The target was elongation factor 1-beta from a Thermoproteota archaeon, a nucleotide exchange factor in protein synthesis. The site lay across its beta strands, where exposed hydrophobic side chains sit among charged and polar ones, and the binder was a nanobody.

Target sequence: MGSVLMEIRVLLEVETDHEKVLESIRDSLSVSNAELLDFNKVPIAFGIEALNLLIRAPEEEEITTKVLDGIKNVEGVSSVEIGRTSRM

Starting nanobody: QVQLVETGGGLVQPGGSLRLSCAASGFTVSSYATGWARQVPGKGLEWVSYILTSGDTIYQDSVKGRFTISRDNAKSTVYLQMNSLKPEDTAVYYCATSLLWGEDDPGGSSWGQGTQVTVSS

None of these nanobodies was made or assayed, so every structure and outcome here is a computed prediction. Numbering is sequential along each chain, without an antibody scheme. Each candidate was compared with the reference, meaning the best design up to that point.

The first candidate combined L52K and I58Y in CDR2 and ranked far lower than the starting design. The binder's Leu52 had rested against the target's Leu37 and Asp38, and its Ile58 against target Leu5. Lysine might seem a natural partner for that aspartate, but no reliable complex emerged to show such a pairing, and the two swaps could not be judged separately.

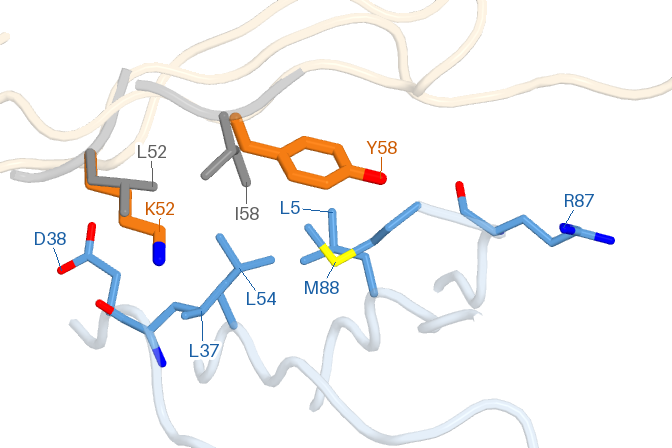
L52K and I58Y near target Leu5, Leu37 and Asp38, laid onto the earlier pose, with old side chains gray, new ones orange and target residues blue. Only one of the repeated predictions is pictured each time, with dashes for its possible hydrogen bonds; some don't hold up in repeat predictions, and the text doesn't count them.

With Y32W and L52W, predicted affinity was much lower. Tyr32 in CDR1 had leaned on target Asn40, close to the patch covered by the binder's Leu52. Two bulky indole rings may have crowded this stretch, although their placement was too uncertain to tell.

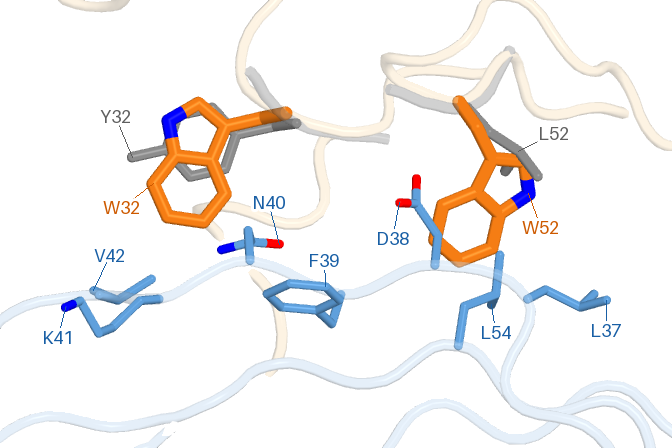
Y32W and L52W on the earlier pose, beside target Leu37, Asp38 and Asn40.

Y32H alone was predicted to bind more weakly. Histidine kept a ring at the position facing target Asn40, but a smaller, more polar one that perhaps packed less well. The model did not settle on a binding mode.

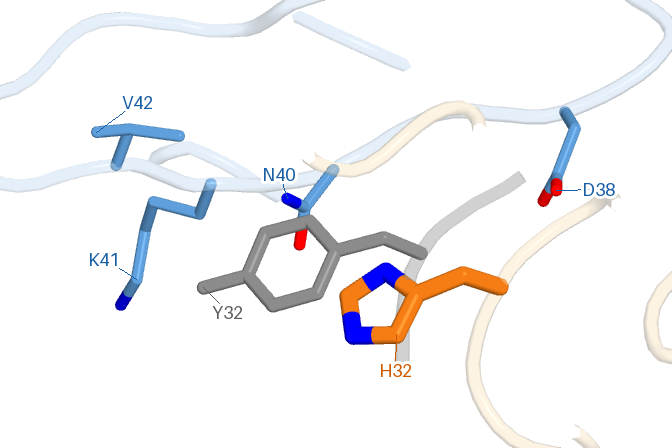
Y32H with target Asp38, Asn40 and Val42.

The modelled interaction got far weaker with L52P, and no dependable pose remained. Proline lacks the reach that leucine used to cover target Leu37 and Asp38. It also restricts the backbone and removes an amide hydrogen, so the shape of CDR2 may have suffered too.

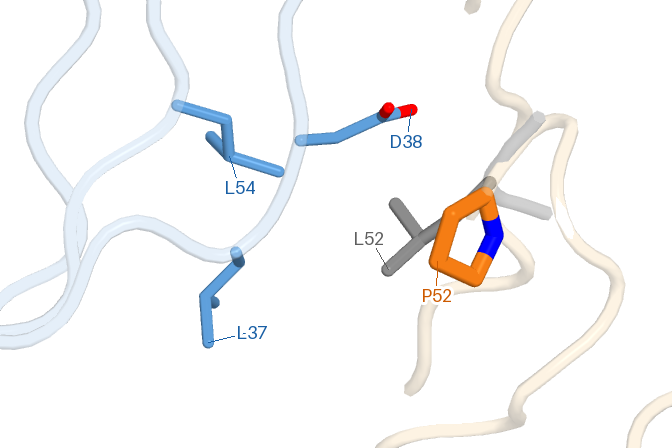
L52P next to target Leu37, Asp38 and Leu54.

Pairing L52H with S98T ranked much worse. In CDR3, Ser98 had hydrogen bonded to target Asn40 and, through its backbone, to target Asn52. Threonine retains a hydroxyl, while histidine makes the CDR2 contact more polar, but without a trustworthy structure this pair alone could not show which mattered.

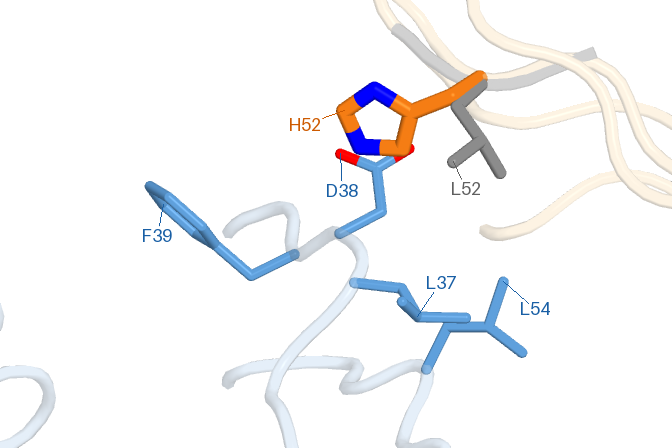
L52H overlaid on the earlier pose near target Leu37, Asp38 and Phe39.

A candidate carrying S98D and L99A was predicted to bind far more weakly and could not be placed with confidence. The binder's Leu99 had only grazed target Asn52, so trimming it removed little direct contact. Aspartate in place of Ser98 exchanged a hydrogen bond donor for a negative charge near target Glu7, a plausible source of repulsion.

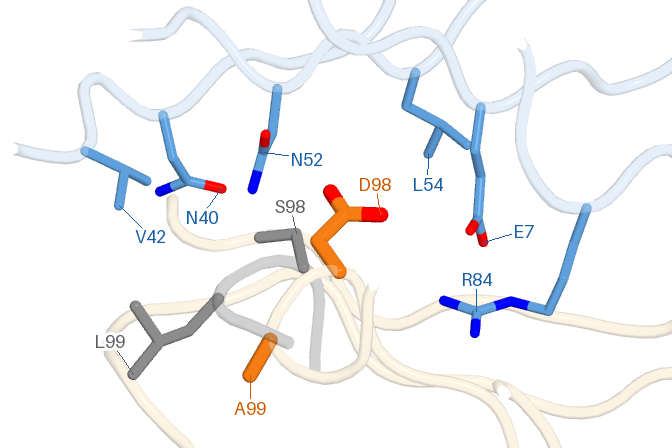
S98D and L99A among target Glu7, Asn40 and Asn52.

Y32F together with I58L left the ranking about the same. Phe32 still lay against target Asn40 and also reached Val42, while Leu58 met target Leu37 instead of Leu5. Elsewhere, the binder's Trp101 picked up target Leu53. The tyrosine hydroxyl seemed dispensable in this combination, but the added contacts brought no clear benefit and neither swap was kept.

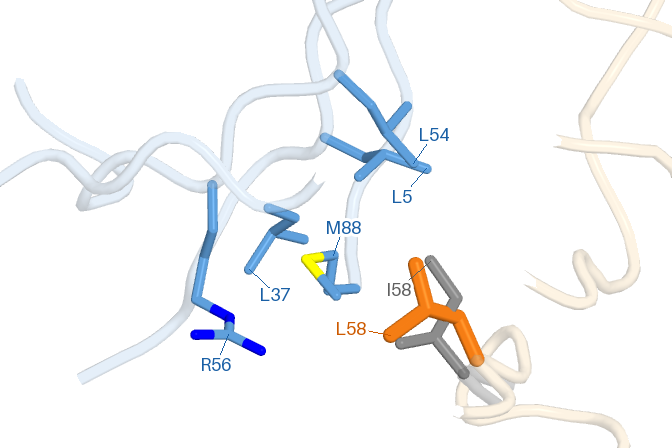
I58L with target Leu5, Leu37 and Met88.

Predicted affinity fell with W101E. This CDR3 tryptophan had packed against target Glu7 and Asn52, and no convincing pose was found for its replacement. Glutamate offers much less surface than an indole, and its charge may have been unwelcome beside another glutamate.

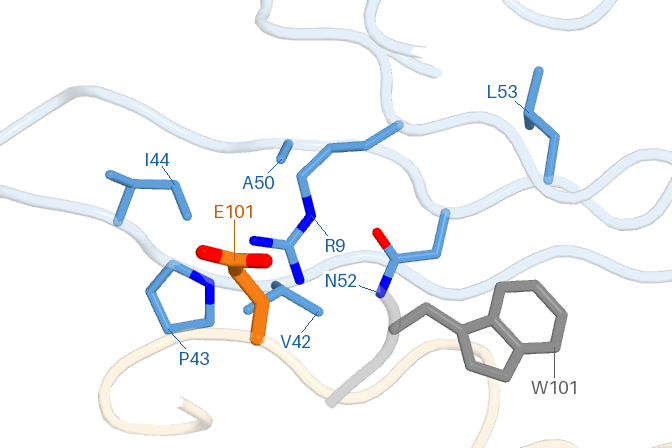
W101E set on the earlier pose, with target Arg9, Val42 and Asn52.

L52H, this time alone, ranked far lower and gave no reliable complex. Histidine was therefore enough to cause a large drop without the accompanying S98T. A flat, polar ring probably suited target Leu37 less well than leucine's branched hydrocarbon did.

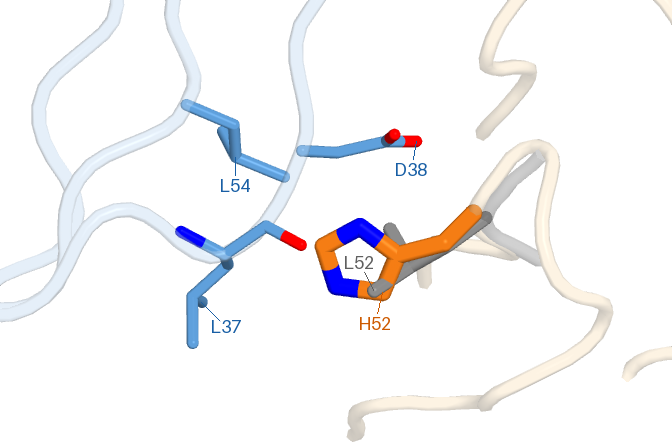
L52H on the earlier pose, facing target Leu37, Asp38 and Leu54.

Combining L52Y and S98R made the modelled interaction much weaker. Both swaps enlarged residues that already touched the target, one at Leu37 and Asp38 and the other at Asn40 and Asn52. Crowding was a reasonable guess, though the new contacts could not be established.

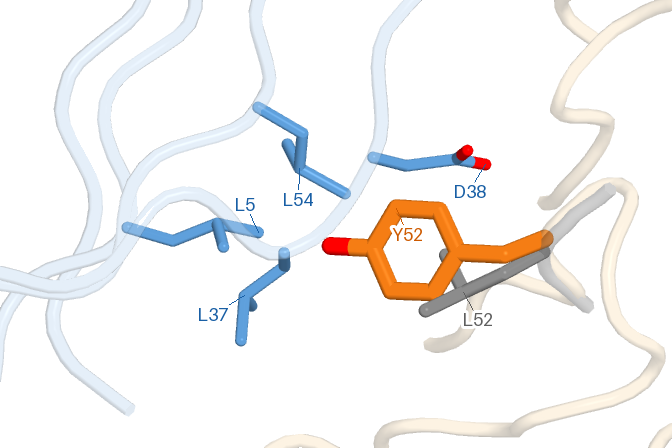
L52Y superimposed on the earlier pose, with target Leu5, Leu37 and Asp38.

The Y50L candidate was predicted to bind far more tightly and became the reference. Tyr50 in CDR2 had packed against target Leu5 and hydrogen bonded to Glu7, whereas Leu50 only brushed target Leu5 and Leu54. Those local contacts did not explain the gain.

Elsewhere, framework Trp47 formed a backbone-to-backbone hydrogen bond with target Arg87 while losing touch with Ser86, and the binder's Ile58 reached target Met88. CDR3 also sat differently, with Ser98 now bonding to target Glu7 and both Leu99 and Trp101 lying more broadly across the strands. Removing the large ring may have let the whole nanobody settle into a better fit.

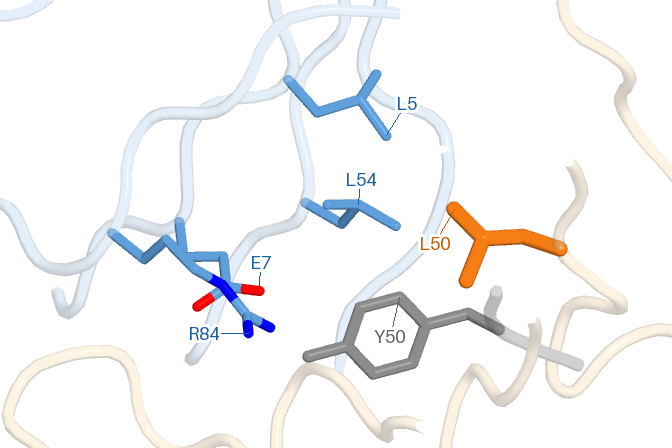
Y50L with target Leu5, Glu7 and Leu54.

On this new background, L99I plus W101I ranked far worse, with no credible pose. In the reference, Leu99 nestled among target Asp38, Phe39, Asn52, Leu53 and Leu54, with its backbone bonded to Asn40. Trp101 spanned target Glu7 to Arg9, Asn52, and Glu81 to Gly83. Isoleucine is hydrophobic too, but it branches closer to the backbone and has no broad face, so shape probably mattered at one or both positions.

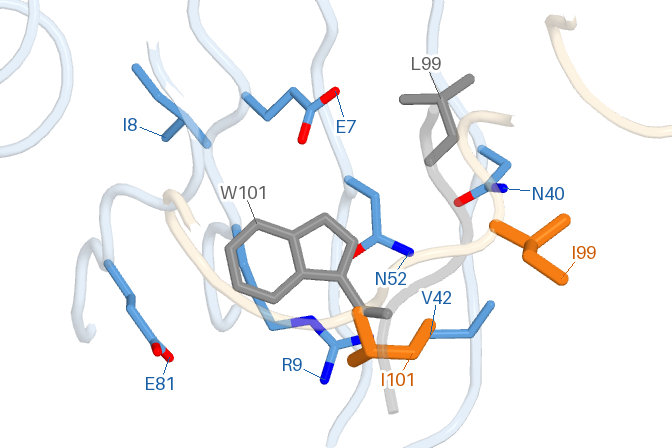
L99I and W101I laid onto the earlier pose, near target Glu7, Arg9, Asn40 and Asn52.

T53R with I58L gave much lower predicted affinity. Thr53 in CDR2 had hydrogen bonded to target Asp38 through both side chain and backbone. Arg53 kept the backbone bond, made a salt bridge to that aspartate, touched target Asn40 and bonded to the backbone of Phe39. Meanwhile, position 58 left target Met88 for Leu37. Such attractive contacts did not account for the drop, although losing the threonine hydroxyl or the methionine contact might have contributed.

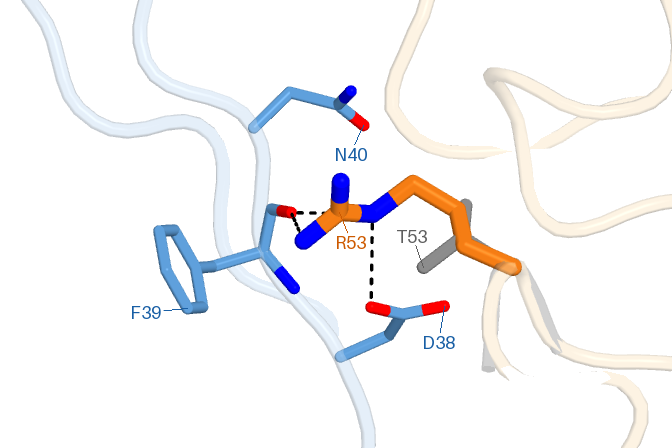
T53R beside target Asp38, Phe39 and Asn40.

The L52E candidate ranked far below the reference, and its position on the target was uncertain. A carboxylate where leucine had met target Leu37 and Asp38 would be expected to give up hydrophobic packing and repel the aspartate.

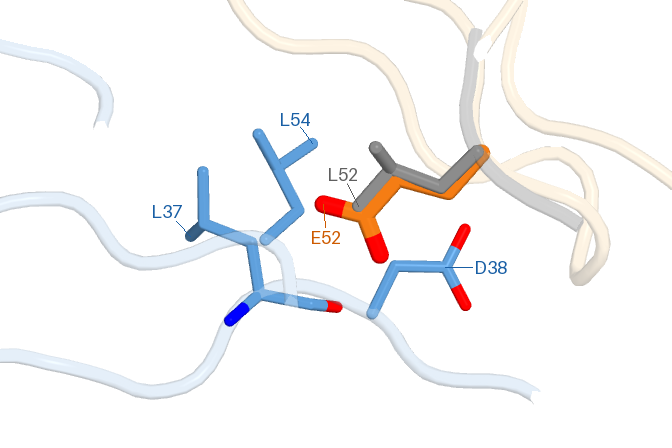
L52E placed on the earlier pose by target Leu37, Asp38 and Leu54.

Swapping in L99I and P106W weakened the modelled interaction greatly, leaving no well-defined complex. Pro106 in CDR3 had made no lasting target contact, whereas Leu99 was closely surrounded by target residues such as Phe39 and Leu54. Suspicion fell on the isoleucine, but that swap was never tested alone.

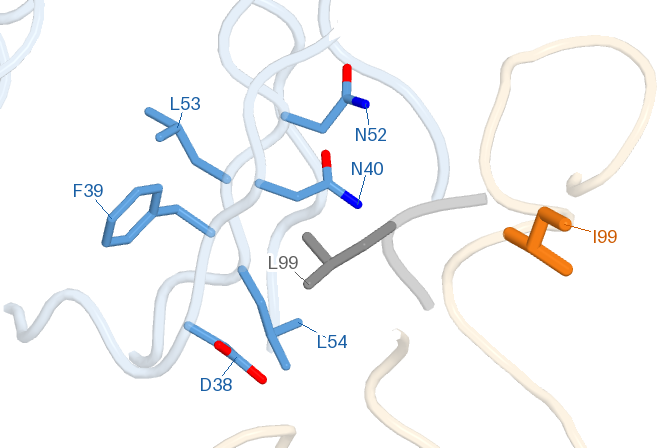
L99I on the earlier pose, among target Phe39, Asn52 and Leu54.

P106F left predicted affinity essentially unchanged and was not carried forward. Neither proline nor phenylalanine engaged the target consistently, which suggested that this part of the loop had room for a ring but nothing to gain from it.

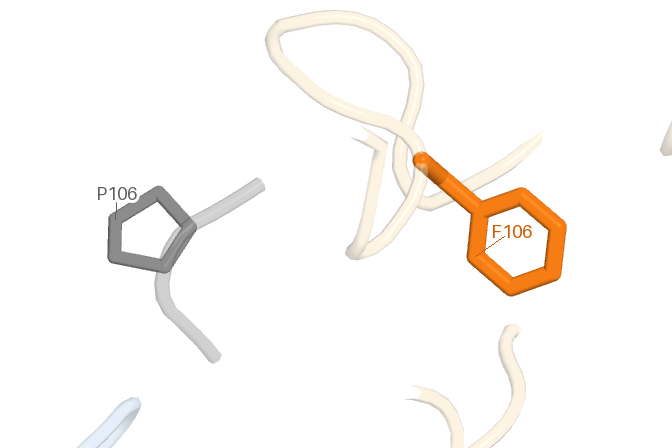
P106F with the old binder laid onto the new pose and no target residue close enough to draw.

L50G was predicted to bind much more weakly and yielded no secure pose. Leu50's light contact with target Leu5 and Leu54 hardly explained so large a loss. Perhaps leucine supported neighbouring binder residues, with glycine leaving a cavity or a loose backbone where tyrosine had been too bulky.

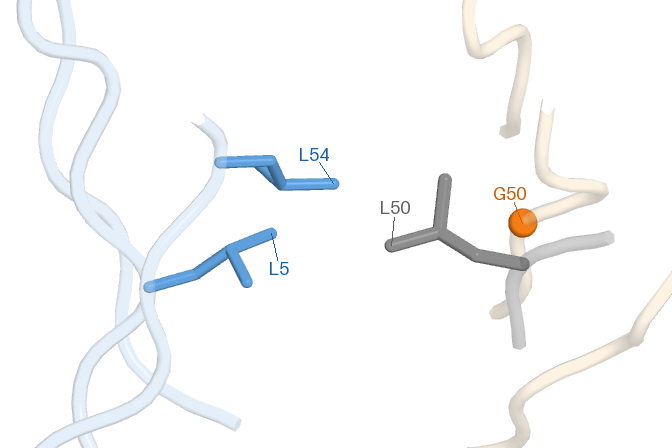
L50G opposite target Leu5 and Leu54.

On its own, S98D ranked far lower. The reference's Ser98 hydrogen bonded to target Glu7 and lay against Leu54. Aspartate would put like charges together beside a hydrophobic side chain, a likely penalty, although the resulting model was too uncertain to confirm it.

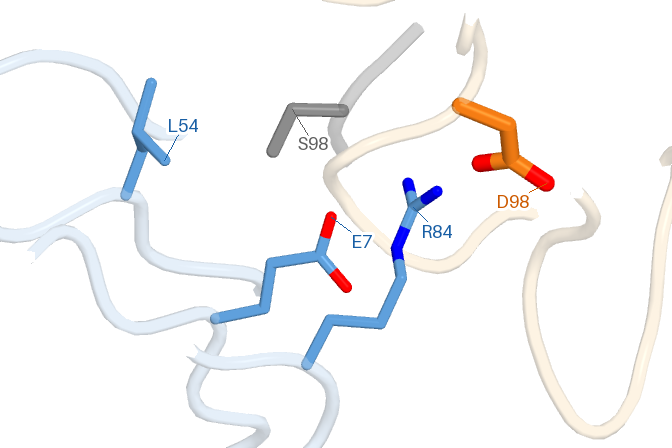
S98D near target Glu7, Leu54 and Arg84.

With T97S and S98T in CDR3, the modelled interaction got stronger, and both swaps were kept. Thr97's backbone had bonded to target Arg84, while Ser97 made no persistent contact. Thr98 packed against target Glu7 and Leu54 without serine's hydrogen bond, and the backbone of the binder's Leu99 bonded to that glutamate instead. Leu99 let go of target Asp38, which Ala33 in CDR1 now touched, and framework Trp47 regained target Ser86. Moving a methyl group one position along may have adjusted the loop's fit, but neither swap could be credited individually.

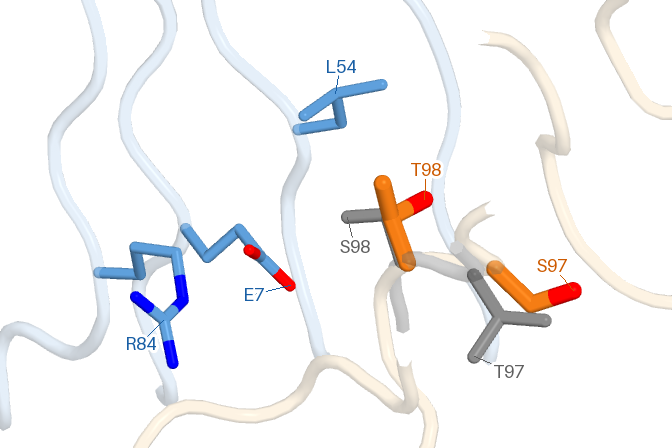
T97S and S98T with target Glu7, Leu54 and Arg84.

The best design overall carried Y50L, T97S and S98T. It ranked far higher than the start and had a confidently predicted interface.

Final nanobody: QVQLVETGGGLVQPGGSLRLSCAASGFTVSSYATGWARQVPGKGLEWVSLILTSGDTIYQDSVKGRFTISRDNAKSTVYLQMNSLKPEDTAVYYCASTLLWGEDDPGGSSWGQGTQVTVSS

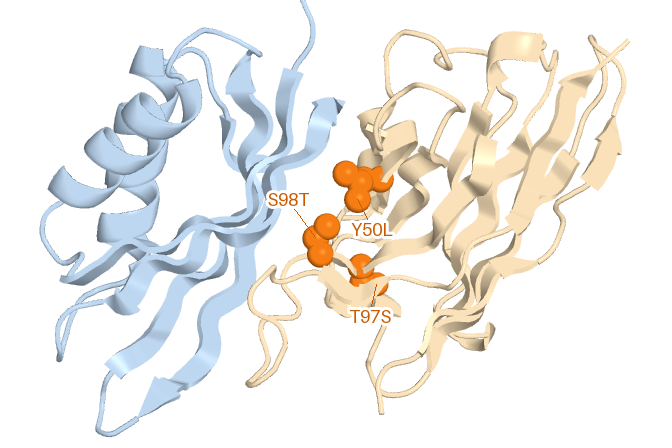
The whole final complex, with the target pale blue, the binder pale orange and the side chains changed by Y50L, T97S and S98T as orange spheres.

For this target, the predictions favored a CDR3 lying closely across the strands. That meant leucine at binder position 99 against target Phe39 and Asn52 to Leu54, the broad ring of Trp101 over target Glu7 to Arg9, and a small, neutral hydroxyl residue at 98. Further along the loop, Gly107 made a backbone bond with target Arg84, and Ser109 bonded to target Glu7.

In CDR2, they favored a medium-sized aliphatic side chain at 50, leucine at 52 against target Leu37, and retaining Thr53 on target Asp38 together with Ile58 on target Met88. Position 32 in CDR1 appeared to accept tyrosine or phenylalanine. The framework also took part, though it was never varied: Trp47 covered target Leu5, Ser86 and Met88, and Glu46 formed a salt bridge with target Arg87.

The predictions argued against acidic residues at binder positions 52, 98 and 101, histidine at 32, and either tyrosine or glycine at 50. Every candidate that replaced Leu52 ranked far lower, making it the clearest residue to leave alone.